User: Which surface of the target does this nanobody cover? The target is a gammaproteobacterial 6-O-methylguanine DNA methyltransferase of the DNA binding domain subfamily, possibly just one domain of the protein.

Target: MVAVELKQMIWQIVALIPEGKVATYGQVAKLCGYPGYARYVGQTLKQLPKDTLLPWHRVINAKGKIAFPVNTQAFQSQAMRLHDEGVKVIAGSISLKQYAWDGIVSEP

Starting nanobody: DVQLQESGGGLVQAGGSLRLSCAASGSIDSFFMIGWWRQAPGKEREFVARIFKSESTRLADSVKGRFTISIDSAENTLALQMNRLKPEDTAVYYCFAIRSKLYWGQGTQVTVSS

Reply: It covers a largely hydrophobic patch with polar edges. The target's helices supply Glu5, Met9, Gln12, Leu16 and Lys30 to Cys32, among others, and its loops add Gly33 to Pro35 and the region around Gly103 and Ile104. Numbering runs sequentially along each chain, with no antibody scheme. Every structure and change in binding described here is a computed prediction, with no measurement behind it.

User: What does p.Ser56Arg do to the binder?

Reply: Ser56, in CDR2, hydrogen-bonds to the target's Glu5. The substitution is predicted to be severely damaging, and no reliable binding arrangement emerges. Arginine could in principle pair with glutamate, but it is probably too long for a gap that serine already spans.

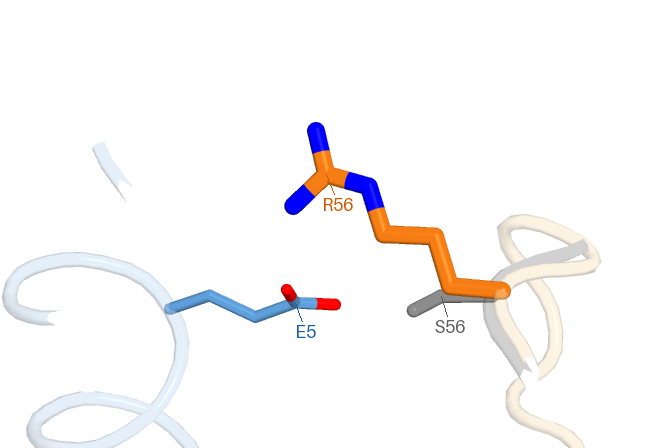
The p.Ser56Arg mutant is overlaid on the earlier pose, with the old side chain gray, the new one orange and target Glu5 blue. Here and below, any dashes link polar atoms that lie close in one sampled model; the text goes by what most predictions agree on, which may be fewer bonds.

User: What about p.Arg50Phe?

Reply: Arg50, also in CDR2, lies against target Met9 and hydrogen-bonds to the backbone of target Cys32. The result is a large predicted loss, with the nanobody's placement uncertain. A phenyl ring cannot donate that hydrogen bond, which may be the cause.

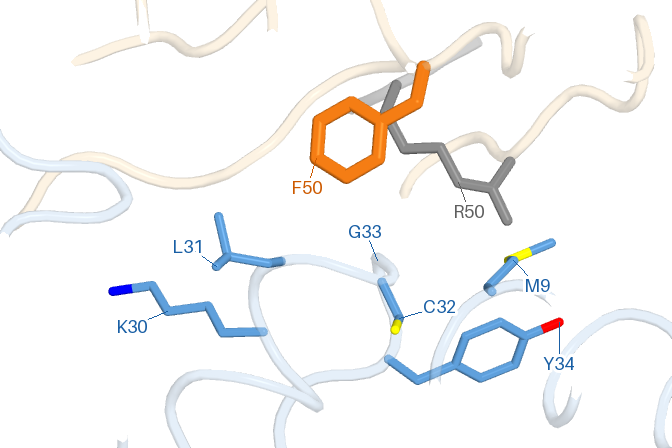
The p.Arg50Phe site is shown with target Met9 and Lys30 through Tyr34.

User: And p.Ser54Gly?

Reply: Ser54 sits in CDR2 and has no lasting contact with the target. Glycine is predicted to be advantageous, and this mutant becomes the best design so far. It makes no steady contact either, so the interface does not explain the gain. Glycine may simply suit the loop's turn.

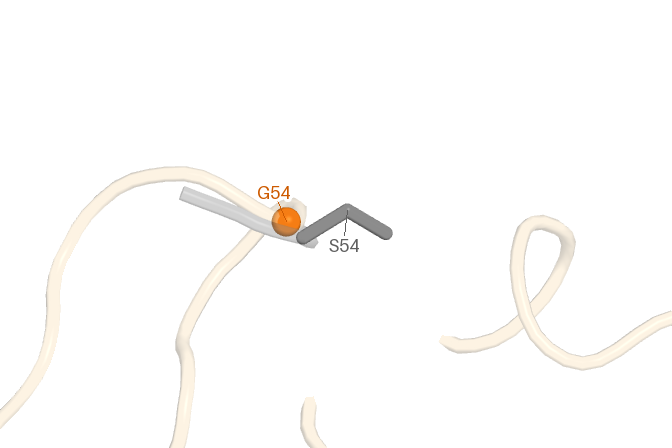
The p.Ser54Gly site has no target residue near enough to draw.

User: With Gly54 in place, how does p.Phe52Arg fare?

Reply: The ring of Phe52, in CDR2, rests on target Glu5 and Met9. A large loss is predicted, and the mutant cannot be placed with confidence. Although a glutamate is close, a flexible, charged chain is probably a poor replacement for a flat ring against methionine.

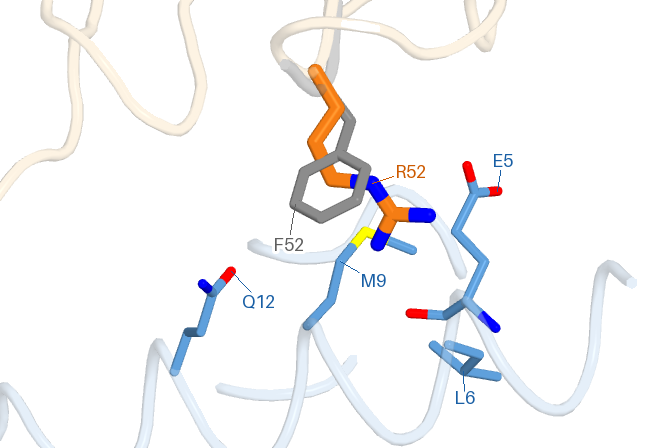
Overlaid on the earlier pose, p.Phe52Arg appears beside target Glu5, Leu6, Met9 and Gln12.

User: What happens with p.Arg58Gln?

Reply: Arg58 of CDR2 hydrogen-bonds to the backbone of target Gly33 and lies along that residue and Tyr34. Glutamine is predicted to be strongly damaging. There is no dependable model of the complex, but the shorter side chain plausibly cannot reach the same backbone.

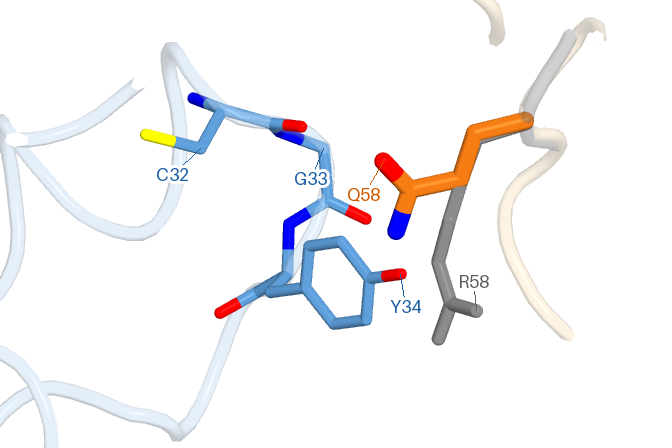
The p.Arg58Gln mutant is laid onto the earlier pose near target Cys32, Gly33 and Tyr34.

User: How about p.Phe52Tyr?

Reply: Phe52 meets target Glu5 and Met9 through packing alone. Tyrosine brings a predicted gain and joins Gly54 in the best design so far. It keeps both contacts and adds a hydrogen bond to target Gln12. The likely benefit is that the ring stays on the methionine while its hydroxyl finds a polar partner on the same helix.

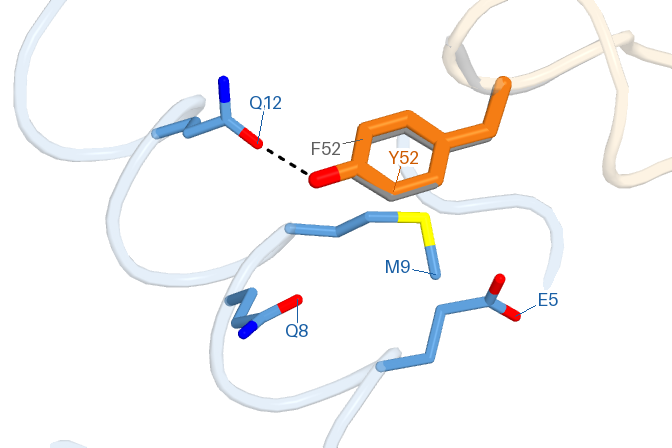
Target Glu5, Gln8, Met9 and Gln12 surround p.Phe52Tyr.

User: What does p.Arg50Tyr do on that background?

Reply: Arg50 still touches target Met9 and bonds to the Cys32 backbone. The substitution is predicted to be highly damaging, leaving no trustworthy pose. Tyrosine can donate a hydrogen bond, but its rigid ring presumably cannot put the donor where arginine does.

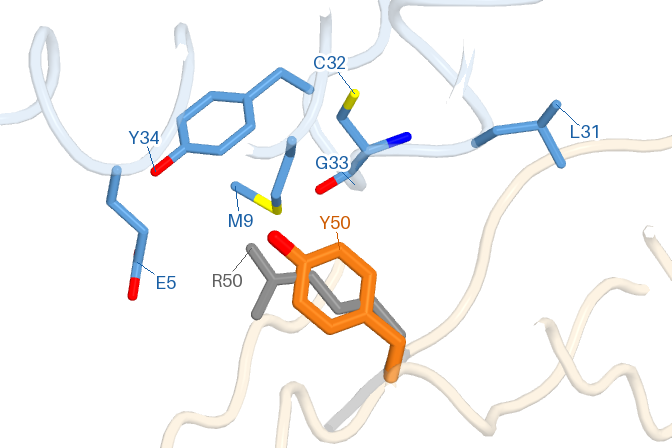
Set on the earlier pose, p.Arg50Tyr is shown with target Glu5, Met9 and Leu31 through Tyr34.

User: And p.Ile98Trp, in CDR3?

Reply: Ile98 makes a hydrophobic contact with target Ile13. The predicted loss is large, and the binding geometry becomes uncertain. Tryptophan is hydrophobic too, so its bulk and shape are the likelier problem.

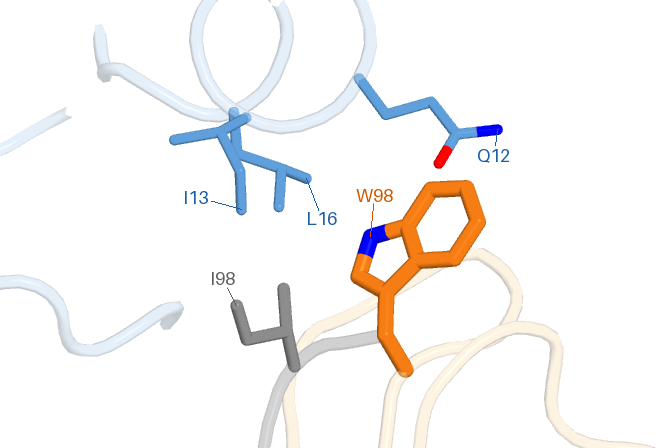
The p.Ile98Trp site is drawn with target Gln12, Ile13 and Leu16.

User: What comes of p.Leu102Trp?

Reply: Leu102, in CDR3, nestles against target Leu31 and Trp101. Tryptophan here is predicted to be very damaging, with no convincing placement on the target. The space that holds leucine may be too tight for an indole ring.

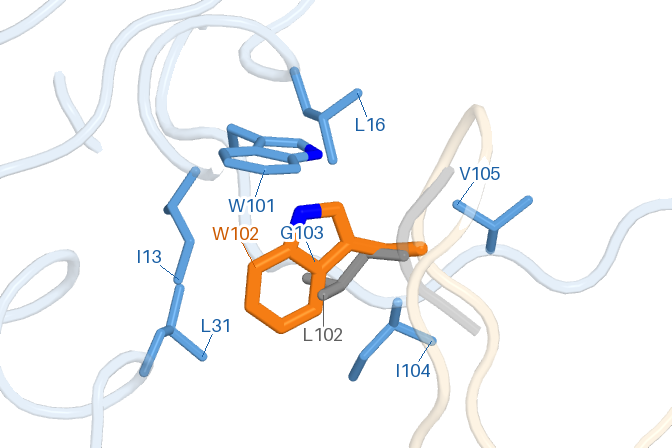
Target residues around p.Leu102Trp include Leu31, Trp101, Gly103 and Ile104.

User: What about p.Phe96Leu?

Reply: Phe96, in CDR3, only grazes target Leu31. Leucine is predicted to be advantageous, so the best design so far now carries Tyr52, Gly54 and Leu96. The new side chain touches Leu31 just as lightly, leaving the gain unexplained by contacts. A smaller residue might let its neighbours settle more comfortably.

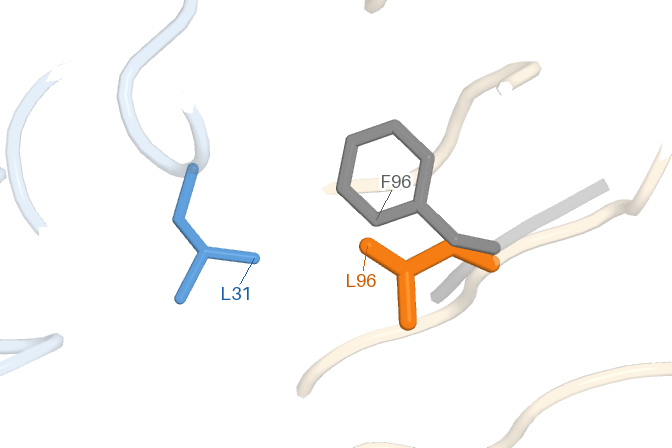
The p.Phe96Leu site is shown next to target Leu31.

User: How does p.Arg58Gln behave in this newer design?

Reply: Here Arg58 bonds to the backbone of target Gly33 and leans on Tyr34. Again there is a large predicted loss. Gln58 hydrogen-bonds to target Tyr34 instead, and the nanobody shifts. Binder Phe32 leaves target Ile13 and Leu16 for Gln8 and Met9, binder Ile98 picks up target Met9, and framework Trp37 loses target Lys30. Arginine's long reach seems to help hold the whole interface in register.

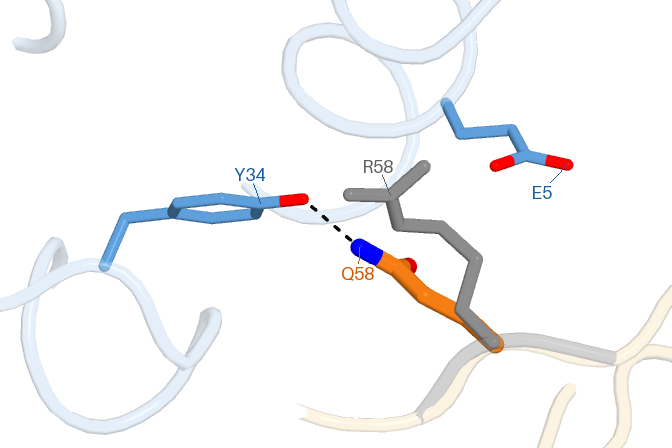
With the old binder laid onto the new pose, p.Arg58Gln appears with target Glu5 and Tyr34.

User: What does p.Met33Phe do?

Reply: The binder's Met33, in CDR1, sits against target Met9. Phenylalanine is predicted to be damaging. Its ring keeps Met9 and also reaches target Ile13 and Cys32, but binder Phe32 loses its contact with Ile13, and framework Trp104 loses a hydrogen bond to the backbone of target Gly103. The extra local packing apparently comes at the expense of the fit elsewhere.

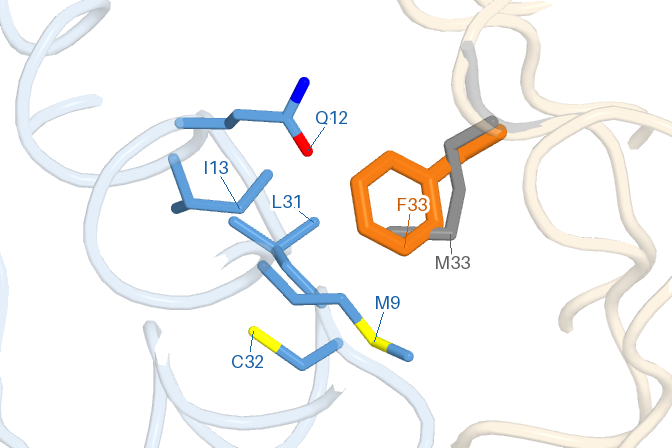
Target Met9, Gln12, Ile13, Leu31 and Cys32 frame p.Met33Phe.

User: And p.Ile98Tyr?

Reply: Ile98 still rests on target Ile13. Tyrosine gives a large predicted loss and no credible docked arrangement. As with tryptophan, a big aromatic group seems ill suited to the place of a compact, branched side chain.

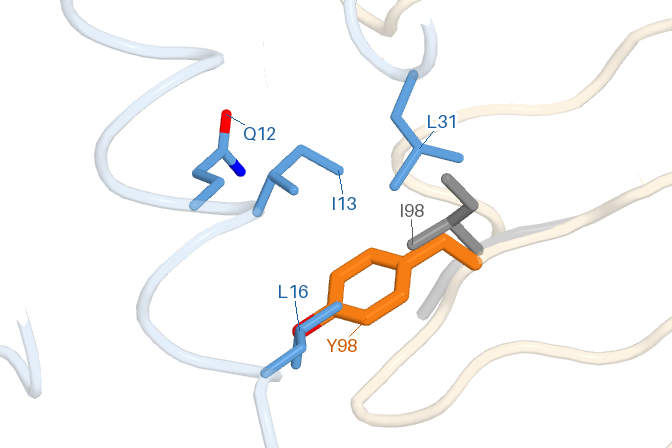
The p.Ile98Tyr mutant is superposed on the earlier pose beside target Gln12, Ile13, Leu16 and Leu31.

User: What happens with p.Tyr52Phe?

Reply: Tyr52 contacts target Glu5 and Met9 and hydrogen-bonds to Gln12. Going back to phenylalanine is predicted to be strongly damaging. The packing survives while the hydrogen bond disappears. Since the two residues differ only by a hydroxyl, this supports the bond to Gln12 as the source of tyrosine's advantage.

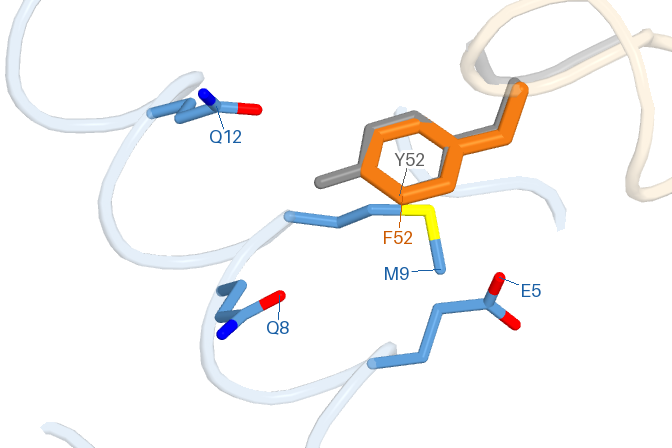
The p.Tyr52Phe site is drawn with target Glu5, Gln8, Met9 and Gln12.

User: How does p.Arg50Phe fare in the best design so far?

Reply: Arg50 has the same target partners as before, Met9 and the Cys32 backbone. The outcome is a predicted loss, this time with an interpretable pose. Phe50 lies against target Met9, Cys32 and Gly33 without the hydrogen bond, while framework Phe47 and Trp104 lose their packing against target Pro35 and Gly103, respectively. Nonpolar contact appears not to make up for the polar anchor.

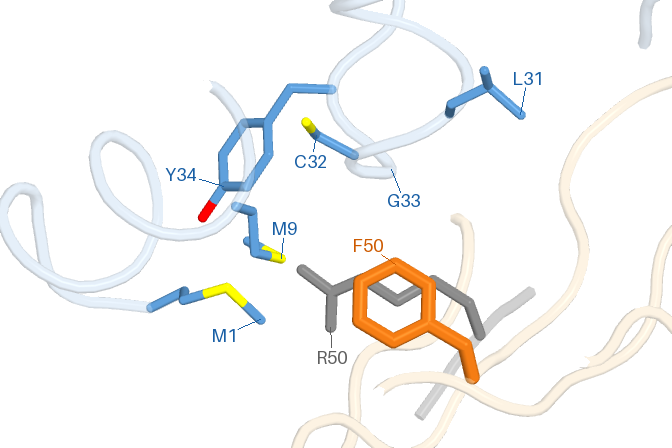
Target Met1, Met9 and Leu31 through Tyr34 are shown around p.Arg50Phe.

User: What about p.Leu102Tyr?

Reply: Leu102 now touches target Leu31, Trp101 and Gly103. Tyrosine is predicted to be severely damaging, and the mutant's position on the target is unresolved. Together with the tryptophan result, this suggests a site that fits leucine and has little room for large rings.

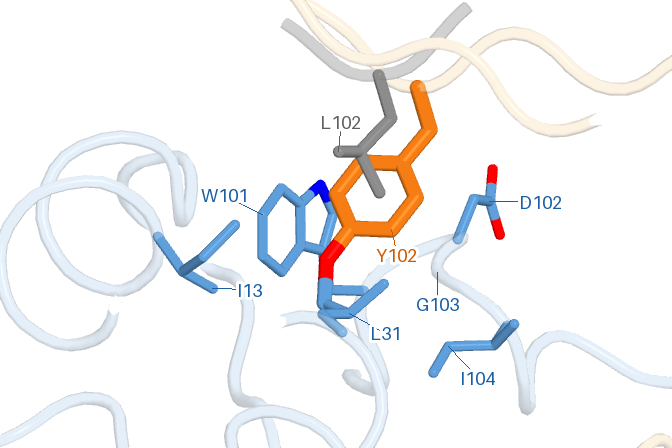
The p.Leu102Tyr site appears with target Ile13, Leu31 and Trp101 through Ile104.

User: And p.Ile98Pro?

Reply: Ile98's partner is again target Ile13. A large loss is predicted. Proline gives up that contact and merely brushes target Leu16. It probably lacks the reach, and may also distort the CDR3 backbone. Since both aromatic replacements fare poorly too, this position seems to depend on a close match of shape.

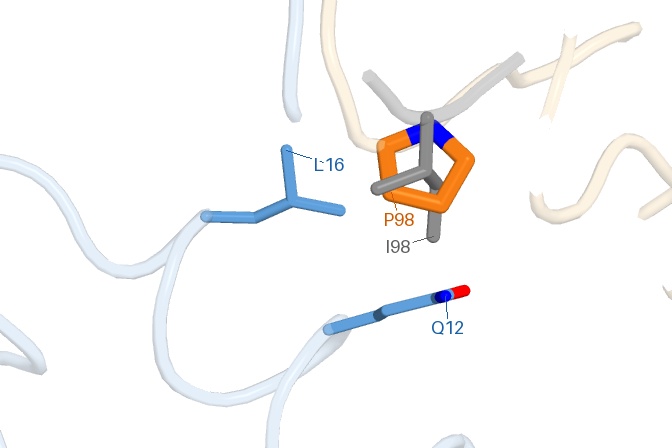
With the old binder overlaid on the new pose, p.Ile98Pro is shown near target Gln12 and Leu16.

User: Which design comes out best overall?

Reply: It is p.Phe52Tyr/p.Ser54Gly/p.Phe96Leu, a large predicted gain over the starting nanobody, with a confidently modelled interface.

Its sequence: DVQLQESGGGLVQAGGSLRLSCAASGSIDSFFMIGWWRQAPGKEREFVARIYKGESTRLADSVKGRFTISIDSAENTLALQMNRLKPEDTAVYYCLAIRSKLYWGQGTQVTVSS

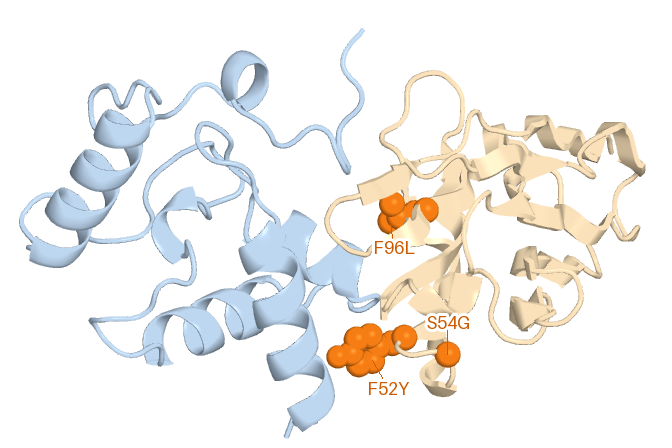
The whole final complex shows the target in pale blue and the binder in pale orange, with orange spheres for the side chains changed by p.Phe52Tyr/p.Ser54Gly/p.Phe96Leu.

User: So what does this target want from a binder?

Reply: The predictions favor a closely fitted hydrophobic centre bordered by well-placed hydrogen bonds. In CDR2, they favor long arginine donors at 50 and 58 for the backbone of target Cys32 and Gly33, and a small polar residue at 56 for target Glu5. At 52 they favor tyrosine, whose ring covers target Met9 while its hydroxyl reaches Gln12.

In the centre, they prefer medium-sized, nonaromatic side chains: binder Met33 on target Met9, Ile98 on target Ile13, and Leu102 on target Leu31 and Trp101. Binder Phe32 and the framework's Trp37, Phe47 and Trp104 complete the modelled interface, though no mutant tests them. The binder's Gly54 and Leu96 are favored despite having little or no target contact.

The predictions argue against aromatic rings at binder positions 33, 50, 98 and 102, proline at 98, arginine at 52 or 56, and glutamine at 58. On this surface they favor keeping the existing fit and hydrogen bonds over adding bulk or placing a positive charge beside the target's glutamate.